A nanobody against the acetylase RimI

The surface this nanobody covers on RimI, the ribosomal protein S18 acetylase from Bacillaceae, is a patchwork of short helices, strands and loops, with aromatic side chains set among charged ones. Every structure here is computed, and every outcome is a prediction from a modelled interface, not a measurement.

Target sequence: MSYIIKKMTQKHAIEILTWKYEKPYDFYNNVLSGDALLELQNGSYRTVHSPTRELIGFFCFGSSAQVHSKNHKEIYKDNCLDIGIGMKPERTGQGNGHLFFANILQCIEEEFPKSVIRLTVASFNKRAIHLYEKFNFVQVHEFSNSRATFITMIKKK

Starting nanobody: QVQLQESGGGLVQTGGSLRLSCKASGRTSGIYLMAWSRQAPGKQREFVASIIWSSGSTYYSGSVKGRFTVSRDNAKETVYLQMNDLKPEDSAVYYCAADKRFSVLAPSPEDEYWGRGTQVTVSS

Co-folded model of the target and the binder:
Amino acid sequence: MSYIIKKMTQKHAIEILTWKYEKPYDFYNNVLSGDALLELQNGSYRTVHSPTRELIGFFCFGSSAQVHSKNHKEIYKDNCLDIGIGMKPERTGQGNGHLFFANILQCIEEEFPKSVIRLTVASFNKRAIHLYEKFNFVQVHEFSNSRATFITMIKKK
Amino acid sequence: QVQLQESGGGLVQTGGSLRLSCKASGRTSGIYLMAWSRQAPGKQREFVASIIWSSGSTYYSGSVKGRFTVSRDNAKETVYLQMNDLKPEDSAVYYCAADKRFSVLAPSPEDEYWGRGTQVTVSS
Repeated sequence: MSYIIKKMTQKHAIEILTWKYEKPYDFYNNVLSGDALLELQNGSYRTVHSPTRELIGFFCFGSSAQVHSKNHKEIYKDNCLDIGIGMKPERTGQGNGHLFFANILQCIEEEFPKSVIRLTVASFNKRAIHLYEKFNFVQVHEFSNSRATFITMIKKK
Repeated sequence: QVQLQESGGGLVQTGGSLRLSCKASGRTSGIYLMAWSRQAPGKQREFVASIIWSSGSTYYSGSVKGRFTVSRDNAKETVYLQMNDLKPEDSAVYYCAADKRFSVLAPSPEDEYWGRGTQVTVSS
């Protein structure tokens, strides 16, 4: 069953910003704020829905998917399409990641067939890193900001 | 608006231990995360450890994991860094940081506060 991908709406942005993850993934919790609503509605975000139209996640692309650091320009100097994803907390840790990510990648590769896909992930998030490795992503850079250590990964085809 | 005061630095032999403290004062409501970073001479500041204020979730750089422990005392508005099995490579000025931002997906890093730092020197 394919998931349904839509443009971000304010209703869904509010829902996403109120999601709460269990430890240690509460690192990714958001705050419902005006700035966060503006970010999610900047045109670079999409929602992911089940066949029954339940909101199950989101993804973004471009500069919205990059993580700020002192070395930002060096880390992101190669011309890649950056992506970021988030799954509804209740669906995480239950074997849903592969299908979720596969549907997102299919959408991205159809829209941007010539782009090299890159993502950035906190290094503690071994579950996500393992998932990305199954889709042939490999680590390129490691860097830190004030919150954590991160790695960039690019997809080998 | 937030003031951070580090203490507990000093000189210690290789293999020794130190405990750093960082007391937050001023407008501390809304702090999401507190962190430790360090800067050695001639190097860029690097992340050491962080703790989410509300949940107590902790995160470490690979170079200190297993040797350092970050913890908090919410009543005292204080974060600690217990440093064990110290090595000469750990010598640096250690900085405390407080961060009111919640989201890695919201790209604006606006409410970040830093202390003045405390020197840690590990002799060989």

Numbering runs sequentially along each chain, with no antibody scheme. All changes are in the binder, and each round is compared with the reference, the best design so far.

Would you keep or drop a variant with p.Ser57Tyr, p.Tyr59Ile and p.Asp99Asn? Drop it; predicted binding suffers badly. In the reference's CDR2, Ser57 hydrogen-bonds to target Asp26, while Tyr59 bonds to the backbone of target Pro24 and rests against Phe27 and Phe124. In CDR3, Asp99 forms a salt bridge with target Arg147. Isoleucine lacks the hydroxyl and asparagine the charge, but the variant cannot be placed reliably, so the cause stays open.

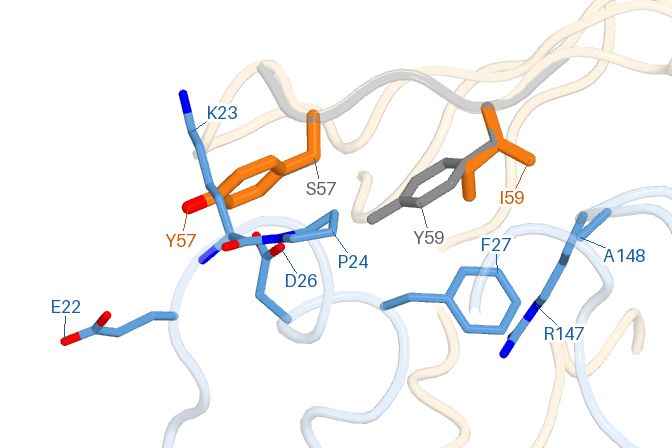
Changes p.Tyr59Ile and p.Ser57Tyr, laid onto the reference pose near target Pro24, Asp26 and Phe27, with old side chains gray, new ones orange and target residues blue. Here and below, any dashes link polar atoms that lie close in one sampled model; the text counts only contacts that most of the models share.

Tighter or looser binding after p.Ser55Glu and p.Arg101Tyr? Much looser, by prediction. Binder Ser55 in CDR2 hydrogen-bonds to target Lys23 and Asp26, and binder Arg101 in CDR3 lies against target Arg147 despite their like charges. The variant has no dependable pose. Glutamate beside Asp26 could be repelled, though the tyrosine may be equally responsible.

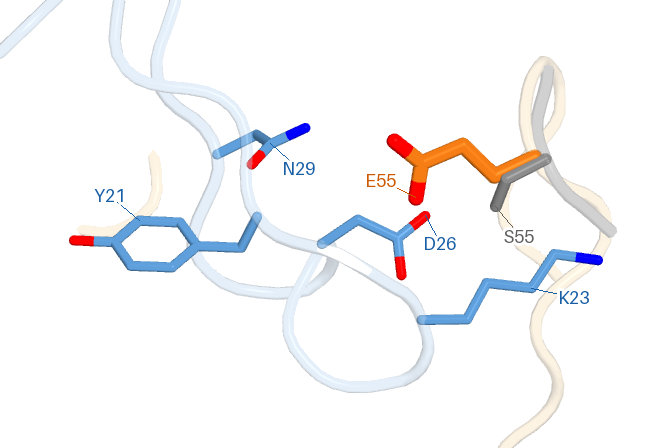
Change p.Ser55Glu, laid onto the reference pose beside target Lys23 and Asp26.

What verdict would you give p.Tyr59Leu with p.Ser103Tyr? Unfavourable; predicted binding goes down. Binder Tyr103 in CDR3 reaches target Phe27, Tyr28, Arg147 and Phe150, far more than serine managed. However, binder Leu59 keeps only target Phe124, and the binder loses its Ser50 bond to the Arg147 backbone and its Leu105 contact with Phe58. The new ring apparently cannot repay these losses.

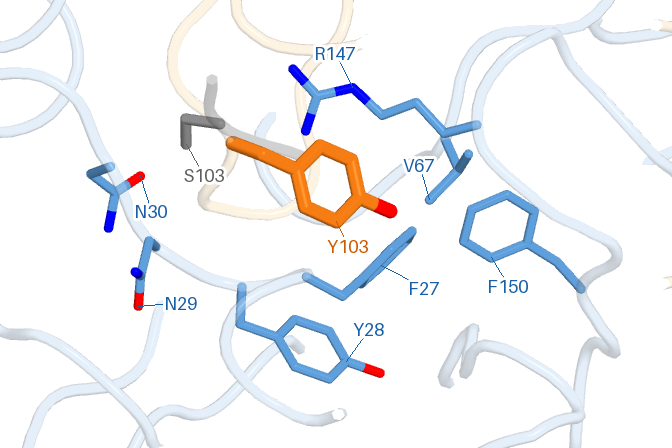
Change p.Ser103Tyr among target Phe27, Tyr28, Arg147 and Phe150.

Keep or drop p.Ser55Thr, p.Ser57Gly and p.Phe102Tyr? Drop them; modelled binding weakens. Binder Thr55 still bonds to target Asp26 but loses the backbone bond to Lys23, and Gly57 has no hydroxyl to offer Asp26. In CDR3, Tyr102 meets target Asp35, Ala36 and Glu39, where phenylalanine met Val31. The lost serine bonds may matter, even though binder Tyr59 picks up a bond to Asp26.

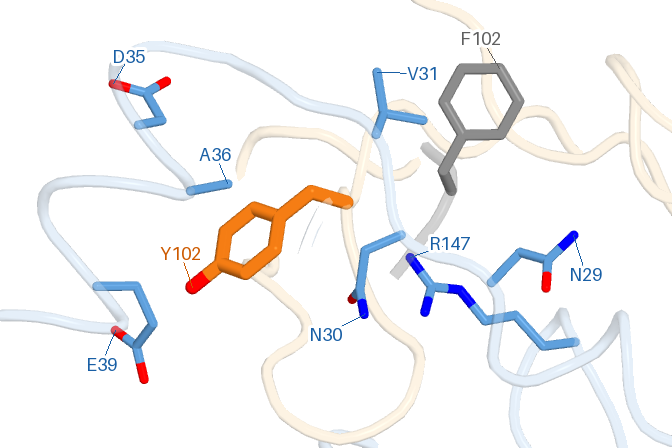
Change p.Phe102Tyr near target Val31, Asp35, Ala36 and Glu39.

Do p.Arg101Gln, p.Leu105Phe and p.Pro107Phe, all in CDR3, make binding tighter or looser? Looser, in the prediction. Binder Phe105 extends leucine's contact with target Phe58 to Asn30, Leu40 and Tyr45. But binder Gln101 gives up arginine's hold on target Arg147, and position 107 makes no lasting contact with either side chain. The loss at 101 is a plausible cause, though not an isolated one.

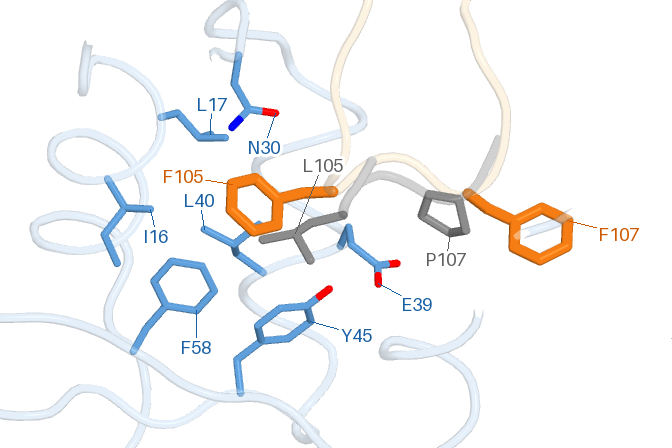
Changes p.Leu105Phe and p.Pro107Phe, with target Leu40, Tyr45 and Phe58.

How would you judge p.Ile52Trp with p.Pro107Ser? Very unfavourable; predicted binding falls steeply. Binder Ile52 in CDR2 only grazes target Asp26 and Phe27, and binder Pro107 has no stable partner. No trustworthy pose emerges. Tryptophan may be too bulky here, or removing proline may alter the loop.

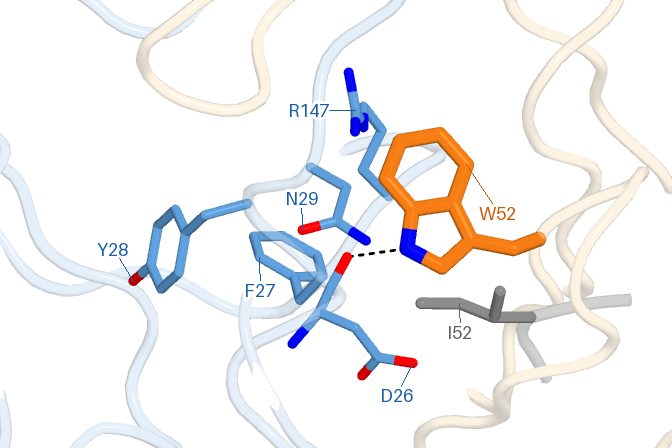
Change p.Ile52Trp beside target Asp26 and Phe27.

Is a variant with p.Tyr32Phe, p.Leu33Glu and p.Glu112Tyr worth keeping? No; predicted binding suffers greatly. In the reference's CDR1, Tyr32 bonds to the backbone of target Asp26 and Leu33 leans on Arg147, while Glu112 in CDR3 bonds to target Ser146. Glutamate might seem a natural partner for arginine, but it replaces a nonpolar contact, and the model finds no convincing arrangement for this combination.

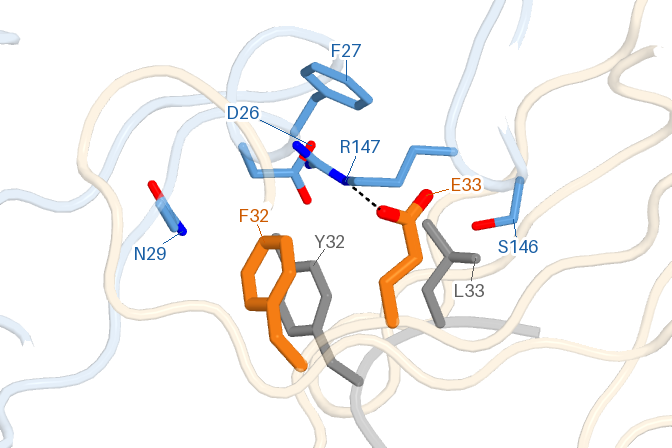
Changes p.Tyr32Phe and p.Leu33Glu near target Asp26 and Arg147.

Tighter or looser with p.Leu33Asp, p.Ser57Gly and p.Leu105Met? Far looser, as computed, and again without a reliable pose. The replaced binder residues contacted target Arg147, Asp26 and Phe58, respectively. Both acids at 33 now belong to poor variants, suggesting that this spot prefers hydrocarbon to charge, although neither came alone.

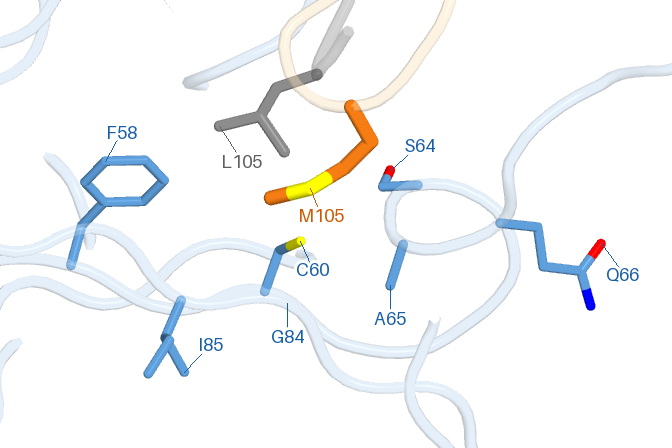
Change p.Leu105Met near target Phe58, Cys60 and Ala65.

What is your verdict on p.Leu33Ile with p.Leu105Phe? Favourable; predicted binding goes up, and this becomes the reference. Binder Ile33 keeps target Arg147 and adds Phe27, while binder Phe105 meets target Ala65 and Val67 in place of Phe58. Binder Phe102 also gains a backbone bond with target Val31. Better nonpolar fit is a reasonable inference, but Phe105 appeared in a weaker variant too, so its company evidently matters.

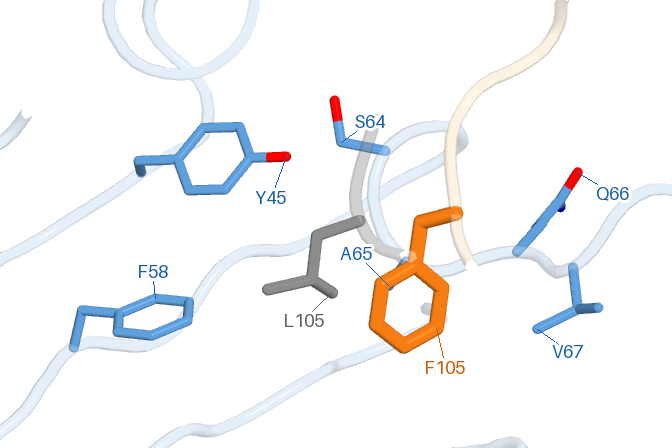
Change p.Leu105Phe among target Phe58, Ala65 and Val67.

Would you keep p.Tyr32His, p.Phe105Glu and p.Ala106Phe? Drop them; predicted binding declines sharply. Binder His32 bonds to the backbone of target Phe27 instead of Asp26, and binder Phe106 in CDR3 finds target Glu39, Leu40 and Tyr45. Binder Glu105, however, merely brushes its surroundings, target Glu39 among them. Putting an acid near another acid, in place of a well-seated ring, is probably costly.

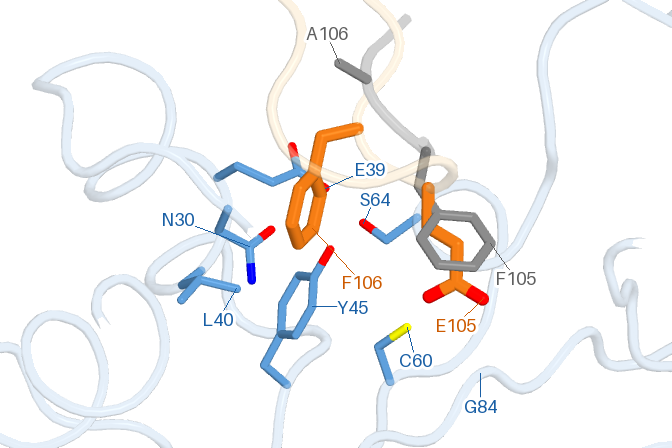
Changes p.Phe105Glu and p.Ala106Phe near target Glu39, Leu40 and Tyr45.

Is binding tighter or looser after p.Phe102Gly, p.Val104Ile and p.Pro107Gly? Tighter, by prediction, and all are carried forward. Binder Gly102 gives up the ring's contacts with target Asp35, Ala36 and Glu39 and makes a backbone bond to Arg147. Binder Ile104 leaves valine's site by target Phe27 and Tyr28 for Asn30, Ala36, Glu39 and Leu40, while Gly107 only skims target His68. The glycines may let CDR3 settle differently, bringing isoleucine against the target helix.

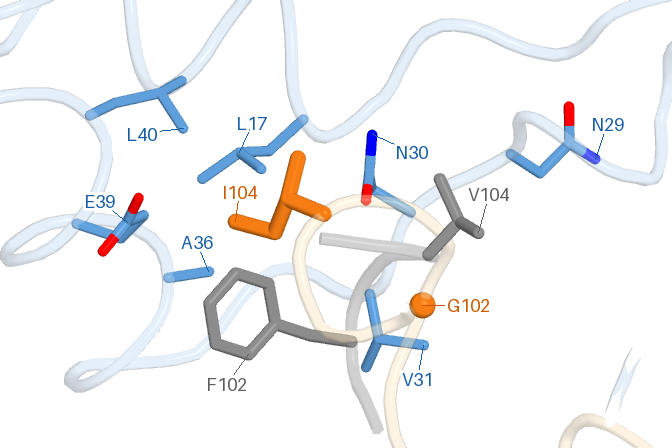
Changes p.Val104Ile and p.Phe102Gly, with the old binder laid onto the new pose, near target Asn30, Ala36, Glu39 and Leu40.

What verdict do p.Tyr32Leu and p.Ile52Phe deserve? Strongly unfavourable; modelled binding drops a long way. Binder Tyr32 had been bonding to the backbone of target Asp26, Phe27 and Asn29, whereas leucine simply rests against Val31. Binder Phe52 hardly reaches target Asp26. The pose shifts, and binder Arg101 trades its bond to target Arg147 for the Phe27 backbone. The contacts alone do not show which change is responsible.

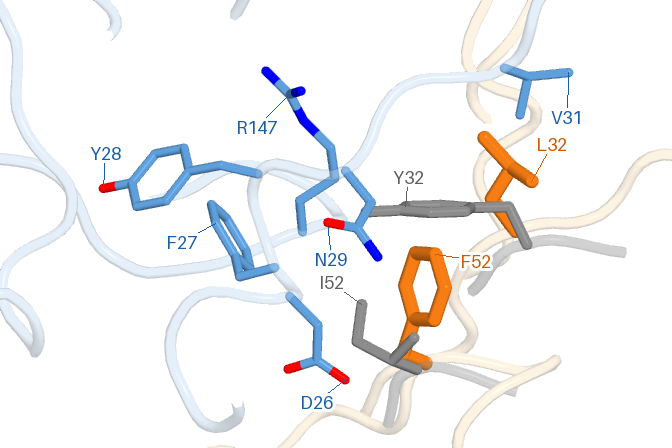
Changes p.Tyr32Leu and p.Ile52Phe near target Asp26, Phe27 and Val31.

Keep or drop p.Tyr32Thr, p.Ala106Gly and p.Ser108Arg? Keep them; predicted binding improves, giving a new reference. Binder Thr32 also forfeits tyrosine's bonds, only grazing target Val31, so those bonds appear dispensable. As the pose shifts, binder Arg101 bonds to the backbone of target Phe27 and Asn29. In CDR3, Gly106 makes a backbone bond with target His68, replacing alanine's to Asn145, and Arg108 forms a salt bridge with target Asp35. That charge pairing is an attractive explanation, but the credit is shared.

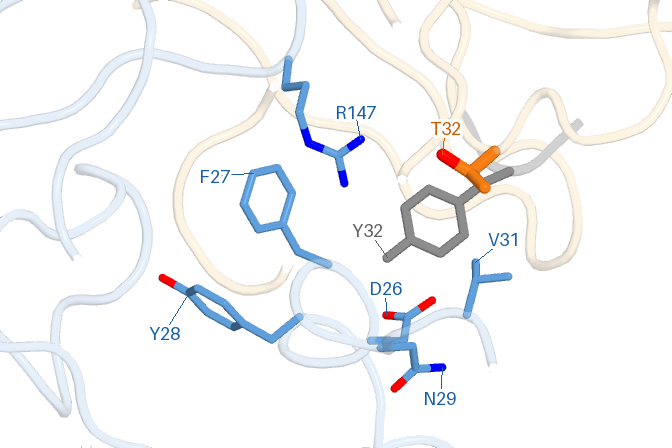
Change p.Tyr32Thr near target Asp26, Phe27, Asn29 and Val31.

Tighter or looser after p.Tyr59Asp, p.Gly102Leu and p.Ser103Phe? Much looser, in the model. Binder Leu102 gains contact with target Ala36 and Glu39, and Phe103 with Glu39 and Asn30, but binder Ile104 loses Ala36, perhaps through crowding. Binder Asp59 gives up target Pro24 and Phe27 and scarcely reaches Phe124. A short acid seems a poor substitute for tyrosine between aromatic neighbours.

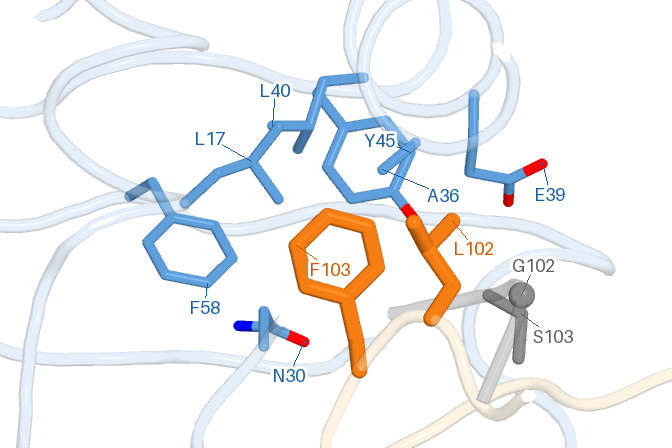
Changes p.Gly102Leu and p.Ser103Phe near target Asn30, Ala36 and Glu39.

And your verdict on p.Ile33Gly with p.Ser57His? Unfavourable; predicted binding goes down. Binder Gly33 has no side chain to lay against target Arg147, and binder His57 exchanges serine's bond to target Asp26 for contact with Lys23 and Pro24. Either loss could explain the decline, despite a new bond from binder Glu112 to target His68.

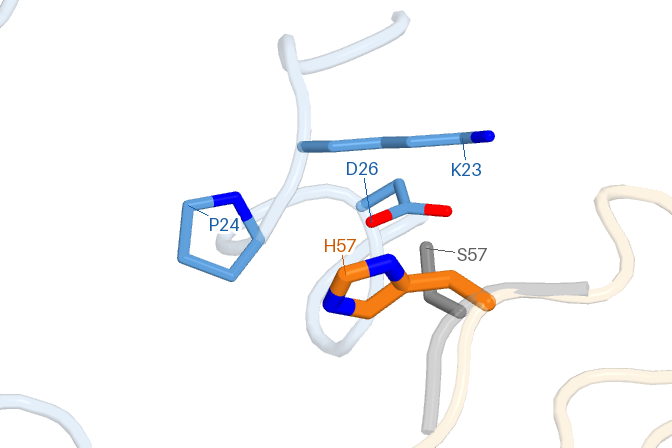
Change p.Ser57His beside target Lys23, Pro24 and Asp26.

The best design is therefore the reference from round thirteen, with a confidently modelled interface and far better predicted binding than the start. It carries p.Tyr32Thr, p.Leu33Ile, p.Phe102Gly, p.Val104Ile, p.Leu105Phe, p.Ala106Gly, p.Pro107Gly and p.Ser108Arg.

Final nanobody: QVQLQESGGGLVQTGGSLRLSCKASGRTSGITIMAWSRQAPGKQREFVASIIWSSGSTYYSGSVKGRFTVSRDNAKETVYLQMNDLKPEDSAVYYCAADKRGSIFGGRPEDEYWGRGTQVTVSS

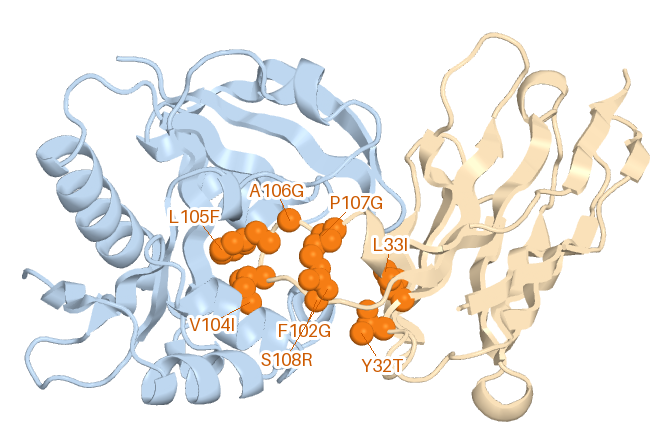
The whole final complex, with the target pale blue, the binder pale orange and side chains that differ from the start as orange spheres.

So what does this target want? Since changes always came in groups, the preferences are inferences. The predictions favor small hydroxyl side chains at binder 55 and 57 for target Asp26, and tyrosine at 59 for target Pro24, Phe27 and Phe124. Around target Ser146 and Arg147, they favor a branched nonpolar residue at 33, with binder Asp99, Glu112 and the framework's Phe47 and Trp114 left in place.

In CDR3, they favor Arg101 for bonding to the target backbone at Phe27 and Asn29, and Arg108 opposite target Asp35. Hydrophobic Ile104 and Phe105 finally cover the patch formed by target Leu40, Tyr45, Phe58, Cys60 and Ile85, with glycines at binder 102, 106 and 107 perhaps giving them room. The predictions argue against acids at binder 33, 55, 59 and 105, large rings at 52 and 103, and added bulk that comes at the expense of the CDR2 hydrogen bonds.